# Editing an antibody against the heme-degrading monooxygenase HmoA

On the heme-degrading monooxygenase HmoA from Bacteroidota, this antibody Fv covers a largely helical surface where phenylalanines lie among charged side chains, bordered by a loop and a strand. All binding effects described here, like the structures behind them, come from a prediction model, not from laboratory measurement.

Target: MKMITLWCMLLFGSSSLPEKYVVEIIRYKVPADQQKDFEAAYAEGGKSLKASPYCLHYEVIHGIEEPEKYIVRIHWTSKEDHEKLFRQSAAFRSFFKEVRPFFDNIEEMKHYDQTSISWTK

Starting antibody: VH: QVQLQQSGPRLVRPSQTLSLTCAISGDSITNPNLRISWIRQSPSRGLEWLGRTYYLEEWKNDYAVSVKSRITVNPDTSRNQFTLQLNSVTPEDTALYYCARFTFFYSRFDIWGQGTLVTVSS VL: QSALTQPASVSGSPGQSITISCTGTSSDGGELGGVSWYQQHPDKAPKVLLYEVNKRASGVSSRFSGSKSGNTASLTISGLQAEDQADYHCSSDEDVDTNVFGGGTKLTVL

Computed backbone of the complex, before any changes:
Amino acid sequence: MKMITLWCMLLFGSSSLPEKYVVEIIRYKVPADQQKDFEAAYAEGGKSLKASPYCLHYEVIHGIEEPEKYIVRIHWTSKEDHEKLFRQSAAFRSFFKEVRPFFDNIEEMKHYDQTSISWTK
Amino acid sequence: QVQLQQSGPRLVRPSQTLSLTCAISGDSITNPNLRISWIRQSPSRGLEWLGRTYYLEEWKNDYAVSVKSRITVNPDTSRNQFTLQLNSVTPEDTALYYCARFTFFYSRFDIWGQGTLVTVSS
Amino acid sequence: QSALTQPASVSGSPGQSITISCTGTSSDGGELGGVSWYQQHPDKAPKVLLYEVNKRASGVSSRFSGSKSGNTASLTISGLQAEDQADYHCSSDEDVDTNVFGGGTKLTVL
């Protein structure tokens, strides 16, 4: 266990530390006349996510088949770090200030564990 | 048109449980956009937000720290209403109790129930 | 949890302008978020006057205006009228999970 873990870390360079994260998927329904403001809010709120030590990645994607739907995907260091430590931080207060007008538009908000199944071309 | 109708007893003895109901017409309490708060008012403390209940995939409750150990809000989908329970009351819980709808889009409480005055005394 | 501080009372004569302040504490992250103001006449539920600092609710006179600087929000009532005599409350949403109210201000029209 210990030797195998250390060997794997050394083989993957600067990003080879075991990195466990939790994926948050937030699904929004945003009327067409609010979509510009929604994207602007997340562009600004994303700066606060980027500043947090608990946020590892975020992206906002817009539905093709369902033009009023959005997904915000956020990677957190853990579900507890998101729900407790981030929520108590200055970064959260800045993030919330920007995105709070759209909290009534949330349709789903759930956390997912990563699996070993992934590939990037 | 959304309306909030309150009901419940007006006199509660110390150490007992206060129980108040907020019935909603014009919307379903399972609509994720419907977020109902309980707010009380006393001469000494003014308006005090107590908590909020809404449905997003499951029932969610947020409670003010000051009452978190004593408060419960229960939904009743068959009657389209919420019931506030506050345990172990004292005379300090004497207040005019409101339910109100909050919207994040406008950041405001735009619809209020009529209020229920509850007196806690022997 | 943060608190909002309002003066307990203010007064003015008809035709004058008055301002009611609503101040958060610096320990709460400094700046206020979205601020709303409520007017409450005796024996009535509060009614929203302003939201998002300076936007008027439907049917509210342009005599009511709002502003914010740092952690202080202000409600200004110009052209004071007798019917403006009421209690005024500010509120802020500090967190997705909580709201907070100020202590309220009694406005007396002299």

Numbering is sequential along each chain. Each variant is built on and compared with the template, the best design so far.

## Heavy-chain p.Leu56Val

What does a shorter hydrophobic side chain do in CDR-H2?

Prediction: The variant ranks lower. Leu56 rests against target Ile106 and Glu107. Valine may not reach them, though the model cannot place this variant reliably.

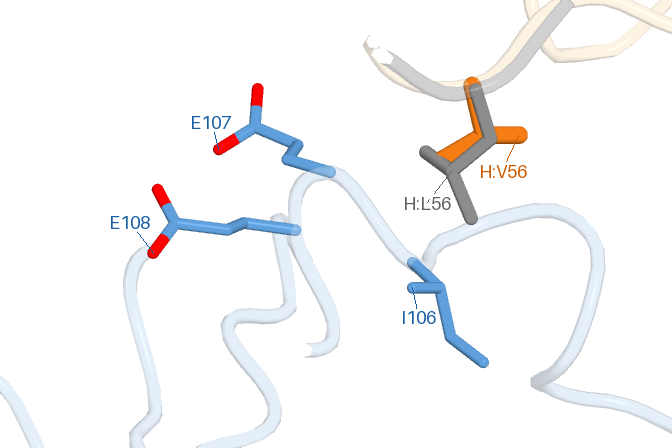
Heavy-chain p.Leu56Val overlaid on the template's pose, with the old side chain gray, the new one orange and target Ile106, Glu107 and Glu108 blue. Dashes in these pictures mark polar contacts in a single prediction; the text follows the consensus of the predictions, so the two can differ.

## Heavy-chain p.Phe105Arg

How does arginine fare in place of a CDR-H3 ring?

Prediction: Predicted binding is stronger, and this becomes the template. Phenylalanine touched target Gln34 and Pro101. Arginine gives up the proline contact but adds a hydrogen bond to Gln34, keeping the backbone hydrogen bond to target Asp104. A long hydrogen-bond donor seems to suit this polar spot.

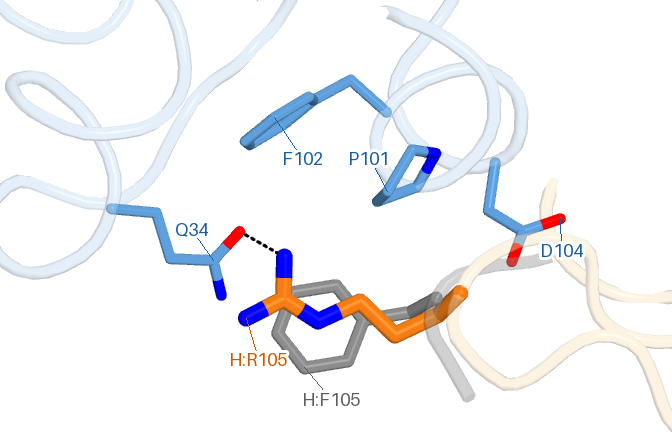
Heavy-chain p.Phe105Arg with target Gln34, Pro101, Phe102 and Asp104.

## Heavy-chain p.Phe104Asp

What if the neighboring phenylalanine becomes aspartate?

Prediction: This is expected to be a far weaker binder. The ring nestles among target Phe96, Arg100, Phe103 and Asp104. No dependable pose emerges for the variant, but a short acid probably leaves the target's rings uncovered and repels its Asp104.

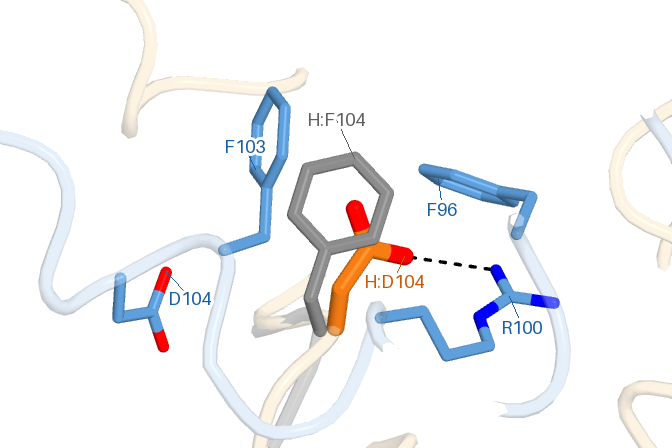
Heavy-chain p.Phe104Asp with target Phe96, Arg100, Phe103 and Asp104.

## Heavy-chain p.Arg105Asp

What follows from reversing this CDR-H3 charge?

Prediction: The design ranks far worse. Aspartate lacks the reach and donor groups that arginine offers target Gln34, and it would bring negative charge near target Asp104. Both explanations are inferences, since the variant's placement is uncertain.

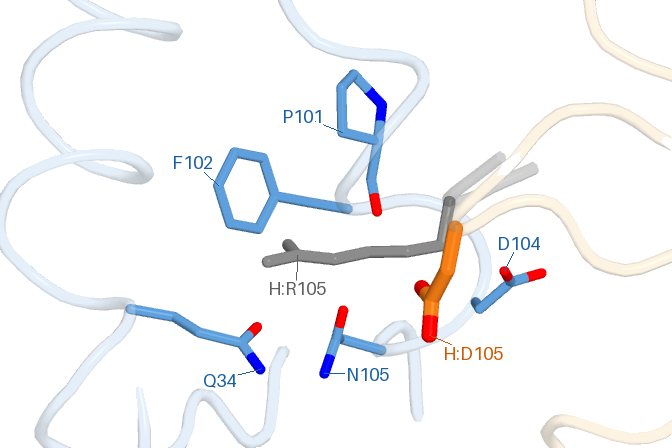
Heavy-chain p.Arg105Asp overlaid on the template's pose, near target Gln34, Pro101 and Asp104.

## Heavy-chain p.Glu57Ser

Does a small, neutral residue in CDR-H2 make a difference?

Prediction: The ranking is essentially unchanged, so the template stays. Glutamate contacts target Lys110 and the like-charged Glu108. Serine avoids that acid, still touches Lys110 and hydrogen-bonds to the backbone of target Met109. Elsewhere, light-chain Glu31 loses its salt bridge to target Lys97, so gains and losses may cancel.

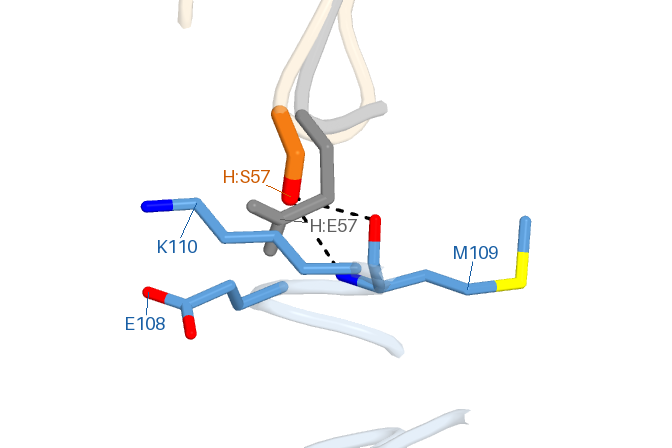
Heavy-chain p.Glu57Ser with target Glu108, Met109 and Lys110, the template overlaid on the new pose.

## Heavy-chain p.Pro32Met and p.Asn33Arg

What do two longer side chains do in CDR-H1?

Prediction: Together they give weaker predicted binding. The old residues only graze the target, whereas methionine settles against target Ile106 and arginine against target Asp104. However, heavy-chain Leu56 loses contact with target Glu107, and heavy-chain Phe104 with Asp104. New contacts may be displacing better ones, though neither edit can be blamed alone.

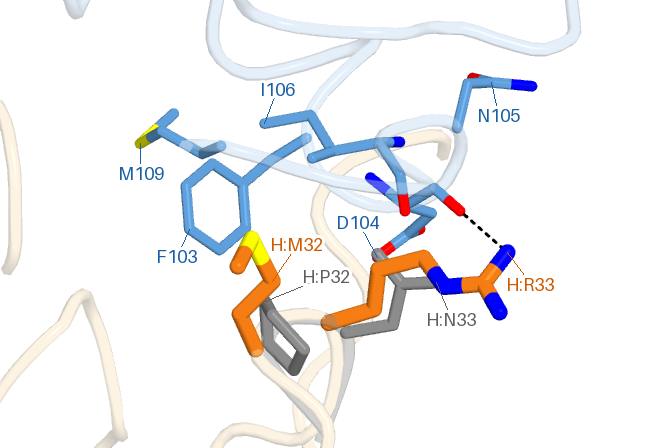
Heavy-chain p.Pro32Met and p.Asn33Arg near target Asp104, Asn105 and Ile106, the template overlaid on the new pose.

## Light-chain p.Asp97Ile

How does a hydrophobic residue compare with this CDR-L3 acid?

Prediction: It ranks worse. Aspartate's salt bridge to target Arg87 gives way to isoleucine leaning on target Phe92. The pose shifts, and heavy-chain Phe104 loses its backbone hydrogen bond to target Asp104. The charge pair may help orient the antibody.

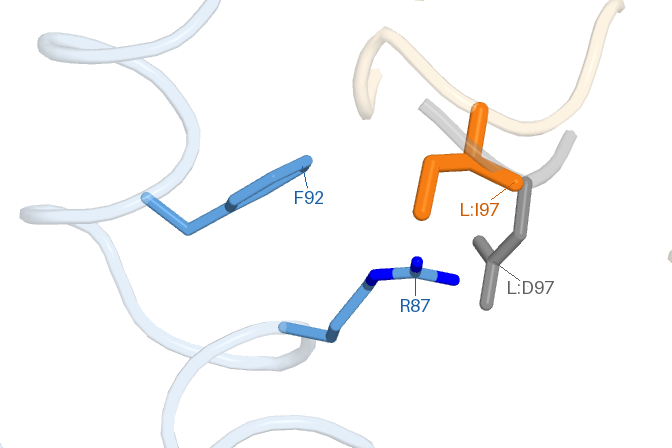
Light-chain p.Asp97Ile with target Arg87 and Phe92, the template overlaid on the new pose.

## Heavy-chain p.Glu57Asn and p.Phe104Leu

What happens with an amide in CDR-H2 and leucine in CDR-H3?

Prediction: Predicted binding is much weaker. There is no trustworthy pose from which to read new contacts. Because position 57 tolerates serine, suspicion falls on removing the ring beside target Phe96 and Phe103, but the edits are not separated here.

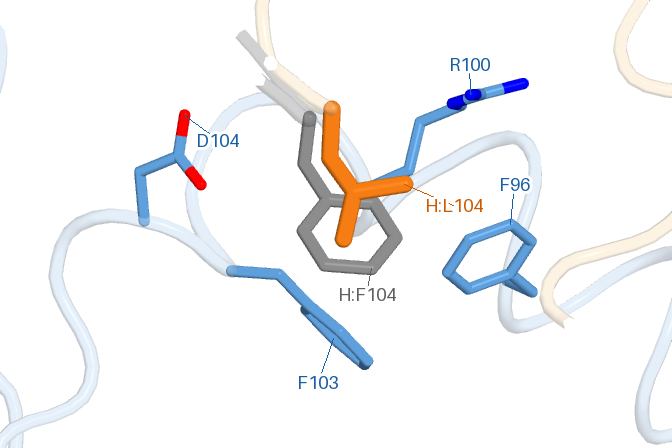
Heavy-chain p.Phe104Leu with target Phe96, Arg100, Phe103 and Asp104.

## Heavy-chain p.Glu57Ser and light-chain p.Asp28Gly

What if CDR-H2 and CDR-L1 each give up an acid?

Prediction: The variant ranks about level with the template, which is retained. Serine again keeps contact with target Lys110 and leaves Glu108. Glycine drops aspartate's salt bridge to target Arg93 and finds no lasting partner, suggesting that this bridge is dispensable.

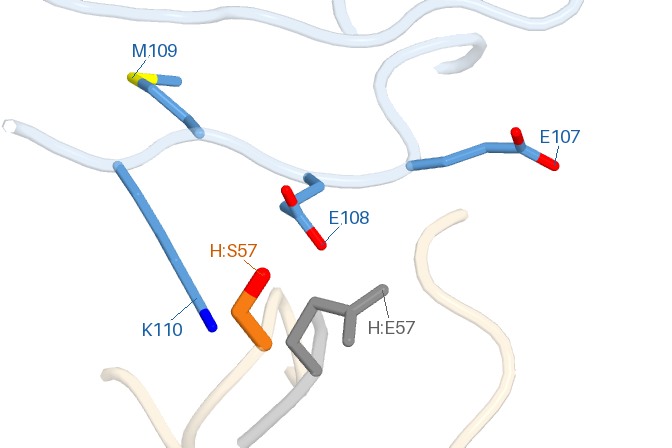
Heavy-chain p.Glu57Ser with target Glu107, Glu108, Met109 and Lys110.

## Heavy-chain p.Phe104Trp and light-chain p.Asp93Phe

How do a larger ring in CDR-H3 and a new ring in CDR-L3 fare?

Prediction: The pair ranks far higher, and both edits enter the template. Tryptophan keeps phenylalanine's contacts with target Phe96, Arg100, Phe103 and Asp104. Light-chain Phe93 forfeits aspartate's salt bridge and backbone hydrogen bond to Arg100 but lies against both Arg100 and Phe96, while light-chain Glu52 now pairs with that arginine. More aromatic surface around Phe96 plausibly helps, though each edit's share is unknown.

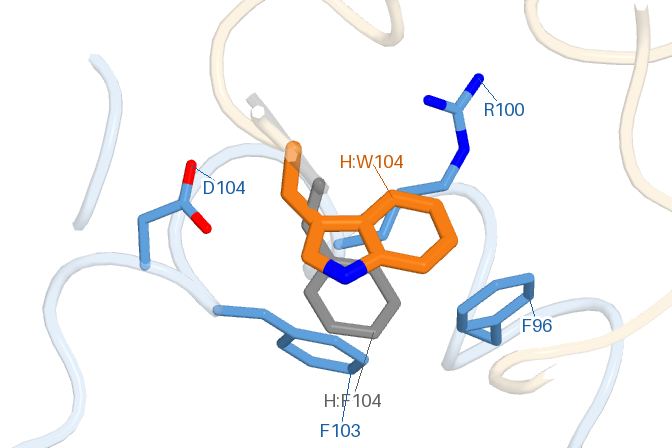
Heavy-chain p.Phe104Trp with target Phe96, Arg100, Phe103 and Asp104.

## Heavy-chain p.Trp104Met and light-chain p.Gly34Glu

What comes of a flexible side chain in CDR-H3 plus an acid in CDR-L1?

Prediction: A much weaker binder is expected. Methionine retains most of tryptophan's partners but meets target Arg100 only through a backbone hydrogen bond. Glutamate forms a salt bridge with Arg100, which glycine merely brushed, and heavy-chain Arg35 loses its hydrogen bond to the backbone of target Phe103. Lost aromatic surface, crowding at position 34, or both could outweigh the added bonds.

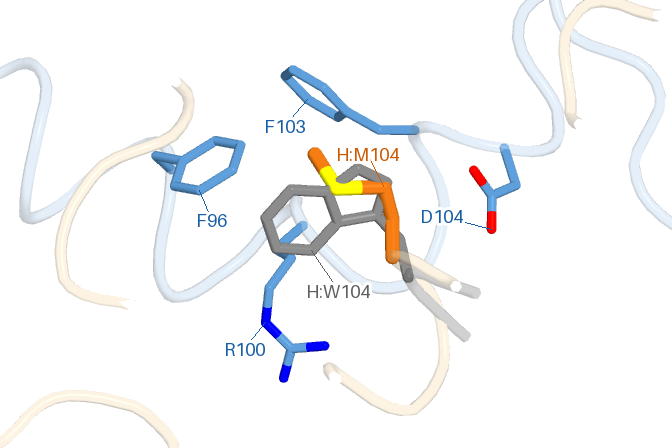
Heavy-chain p.Trp104Met with target Phe96, Arg100, Phe103 and Asp104.

## Light-chain p.Gly34Gln

What does glutamine alone do at that CDR-L1 position?

Prediction: This variant ranks far lower. Unlike glycine, glutamine presses against target Arg100, and the salt bridge from light-chain Glu52 to that arginine disappears. Both variants with a side chain here fare poorly, suggesting that the loop needs glycine's small size or backbone freedom.

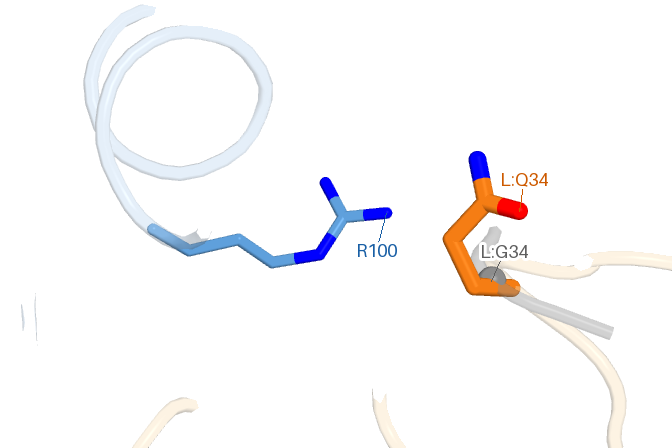
Light-chain p.Gly34Gln with target Arg100.

## Light-chain p.Gly33Ile and p.Val96Ser

What if CDR-L1 gains bulk while CDR-L3 sheds some?

Prediction: Predicted binding is stronger, and both edits carry forward. Where glycine scarcely reached target Arg100, isoleucine touches target Arg93, Phe96, Lys97 and Arg100. Serine keeps valine's contact with target Phe92 but not those with Phe96 and Phe103. Isoleucine may be covering the ring and the nonpolar stems of the basic residues, although no variant isolates its effect.

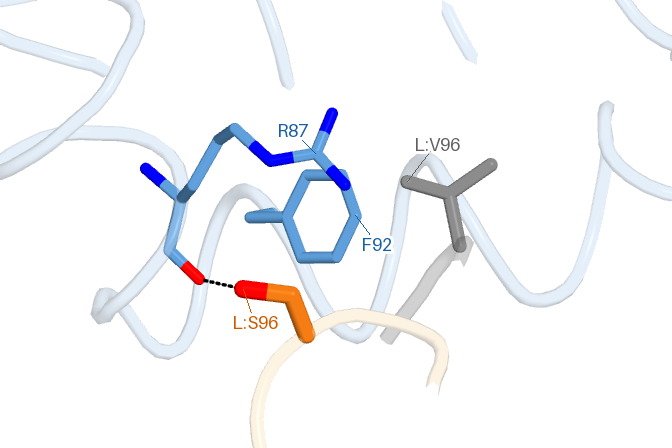
Light-chain p.Val96Ser with target Arg87 and Phe92, the previous template overlaid on the new pose.

## Heavy-chain p.Asn33His and light-chain p.Phe93Lys

How do histidine in CDR-H1 and lysine in CDR-L3 compare with the template?

Prediction: The combination ranks far worse. Histidine, like asparagine, only skims target Asp104, and lysine, like phenylalanine, contacts target Phe96. The contacts therefore do not explain the drop. One possibility is that lysine's positive charge is unwelcome near target Arg93 and Arg100.

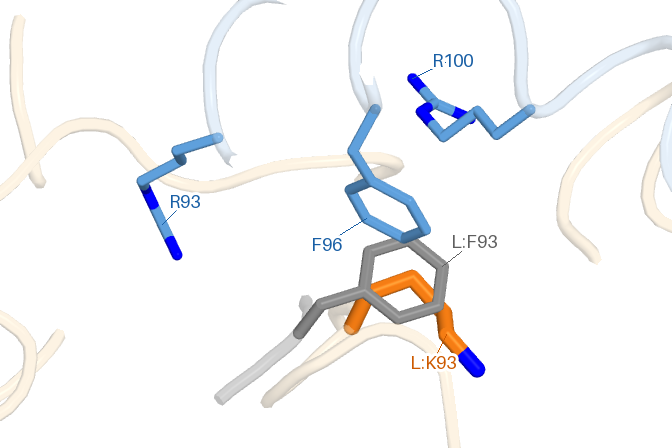
Light-chain p.Phe93Lys with target Arg93, Phe96 and Arg100.

## What the predictions favor

The best design is the template produced by light-chain p.Gly33Ile and p.Val96Ser. It also carries light-chain p.Asp93Phe and heavy-chain p.Phe104Trp and p.Phe105Arg. It ranks far above the start, with a confidently modelled interface.

Final antibody: VH: QVQLQQSGPRLVRPSQTLSLTCAISGDSITNPNLRISWIRQSPSRGLEWLGRTYYLEEWKNDYAVSVKSRITVNPDTSRNQFTLQLNSVTPEDTALYYCARFTWRYSRFDIWGQGTLVTVSS VL: QSALTQPASVSGSPGQSITISCTGTSSDGGELIGVSWYQQHPDKAPKVLLYEVNKRASGVSSRFSGSKSGNTASLTISGLQAEDQADYHCSSFEDSDTNVFGGGTKLTVL

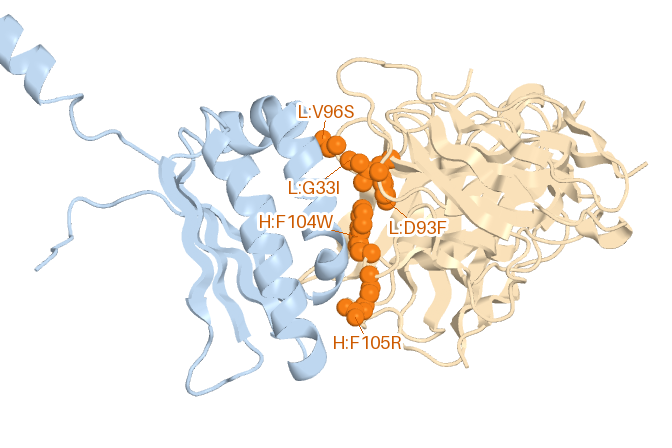
The final complex, with the target pale blue, the antibody pale orange and side chains that differ from the start as orange spheres.

At the center, the predictions favor hydrophobic cover for target Phe96 and Phe103: a large aromatic at heavy-chain 104 touching both, with phenylalanine at light-chain 93 and isoleucine at light-chain 33 closing around Phe96. Toward the strand, they prefer leucine to valine at heavy-chain 56.

Around that core, they favor matched polar partners: arginine at heavy-chain 105 for target Gln34, aspartate at light-chain 97 for target Arg87, and glutamate at light-chain 52 for target Arg100, though that glutamate is never itself edited. The acids at heavy-chain 57 and light-chain 28 appear optional.

The changes to avoid, by these predictions, are a nonaromatic residue at heavy-chain 104, aspartate at heavy-chain 105 and added bulk at light-chain 34. Long side chains at heavy-chain 32 and 33 and positive charge at light-chain 93 also look unfavorable, though they appear only in paired edits.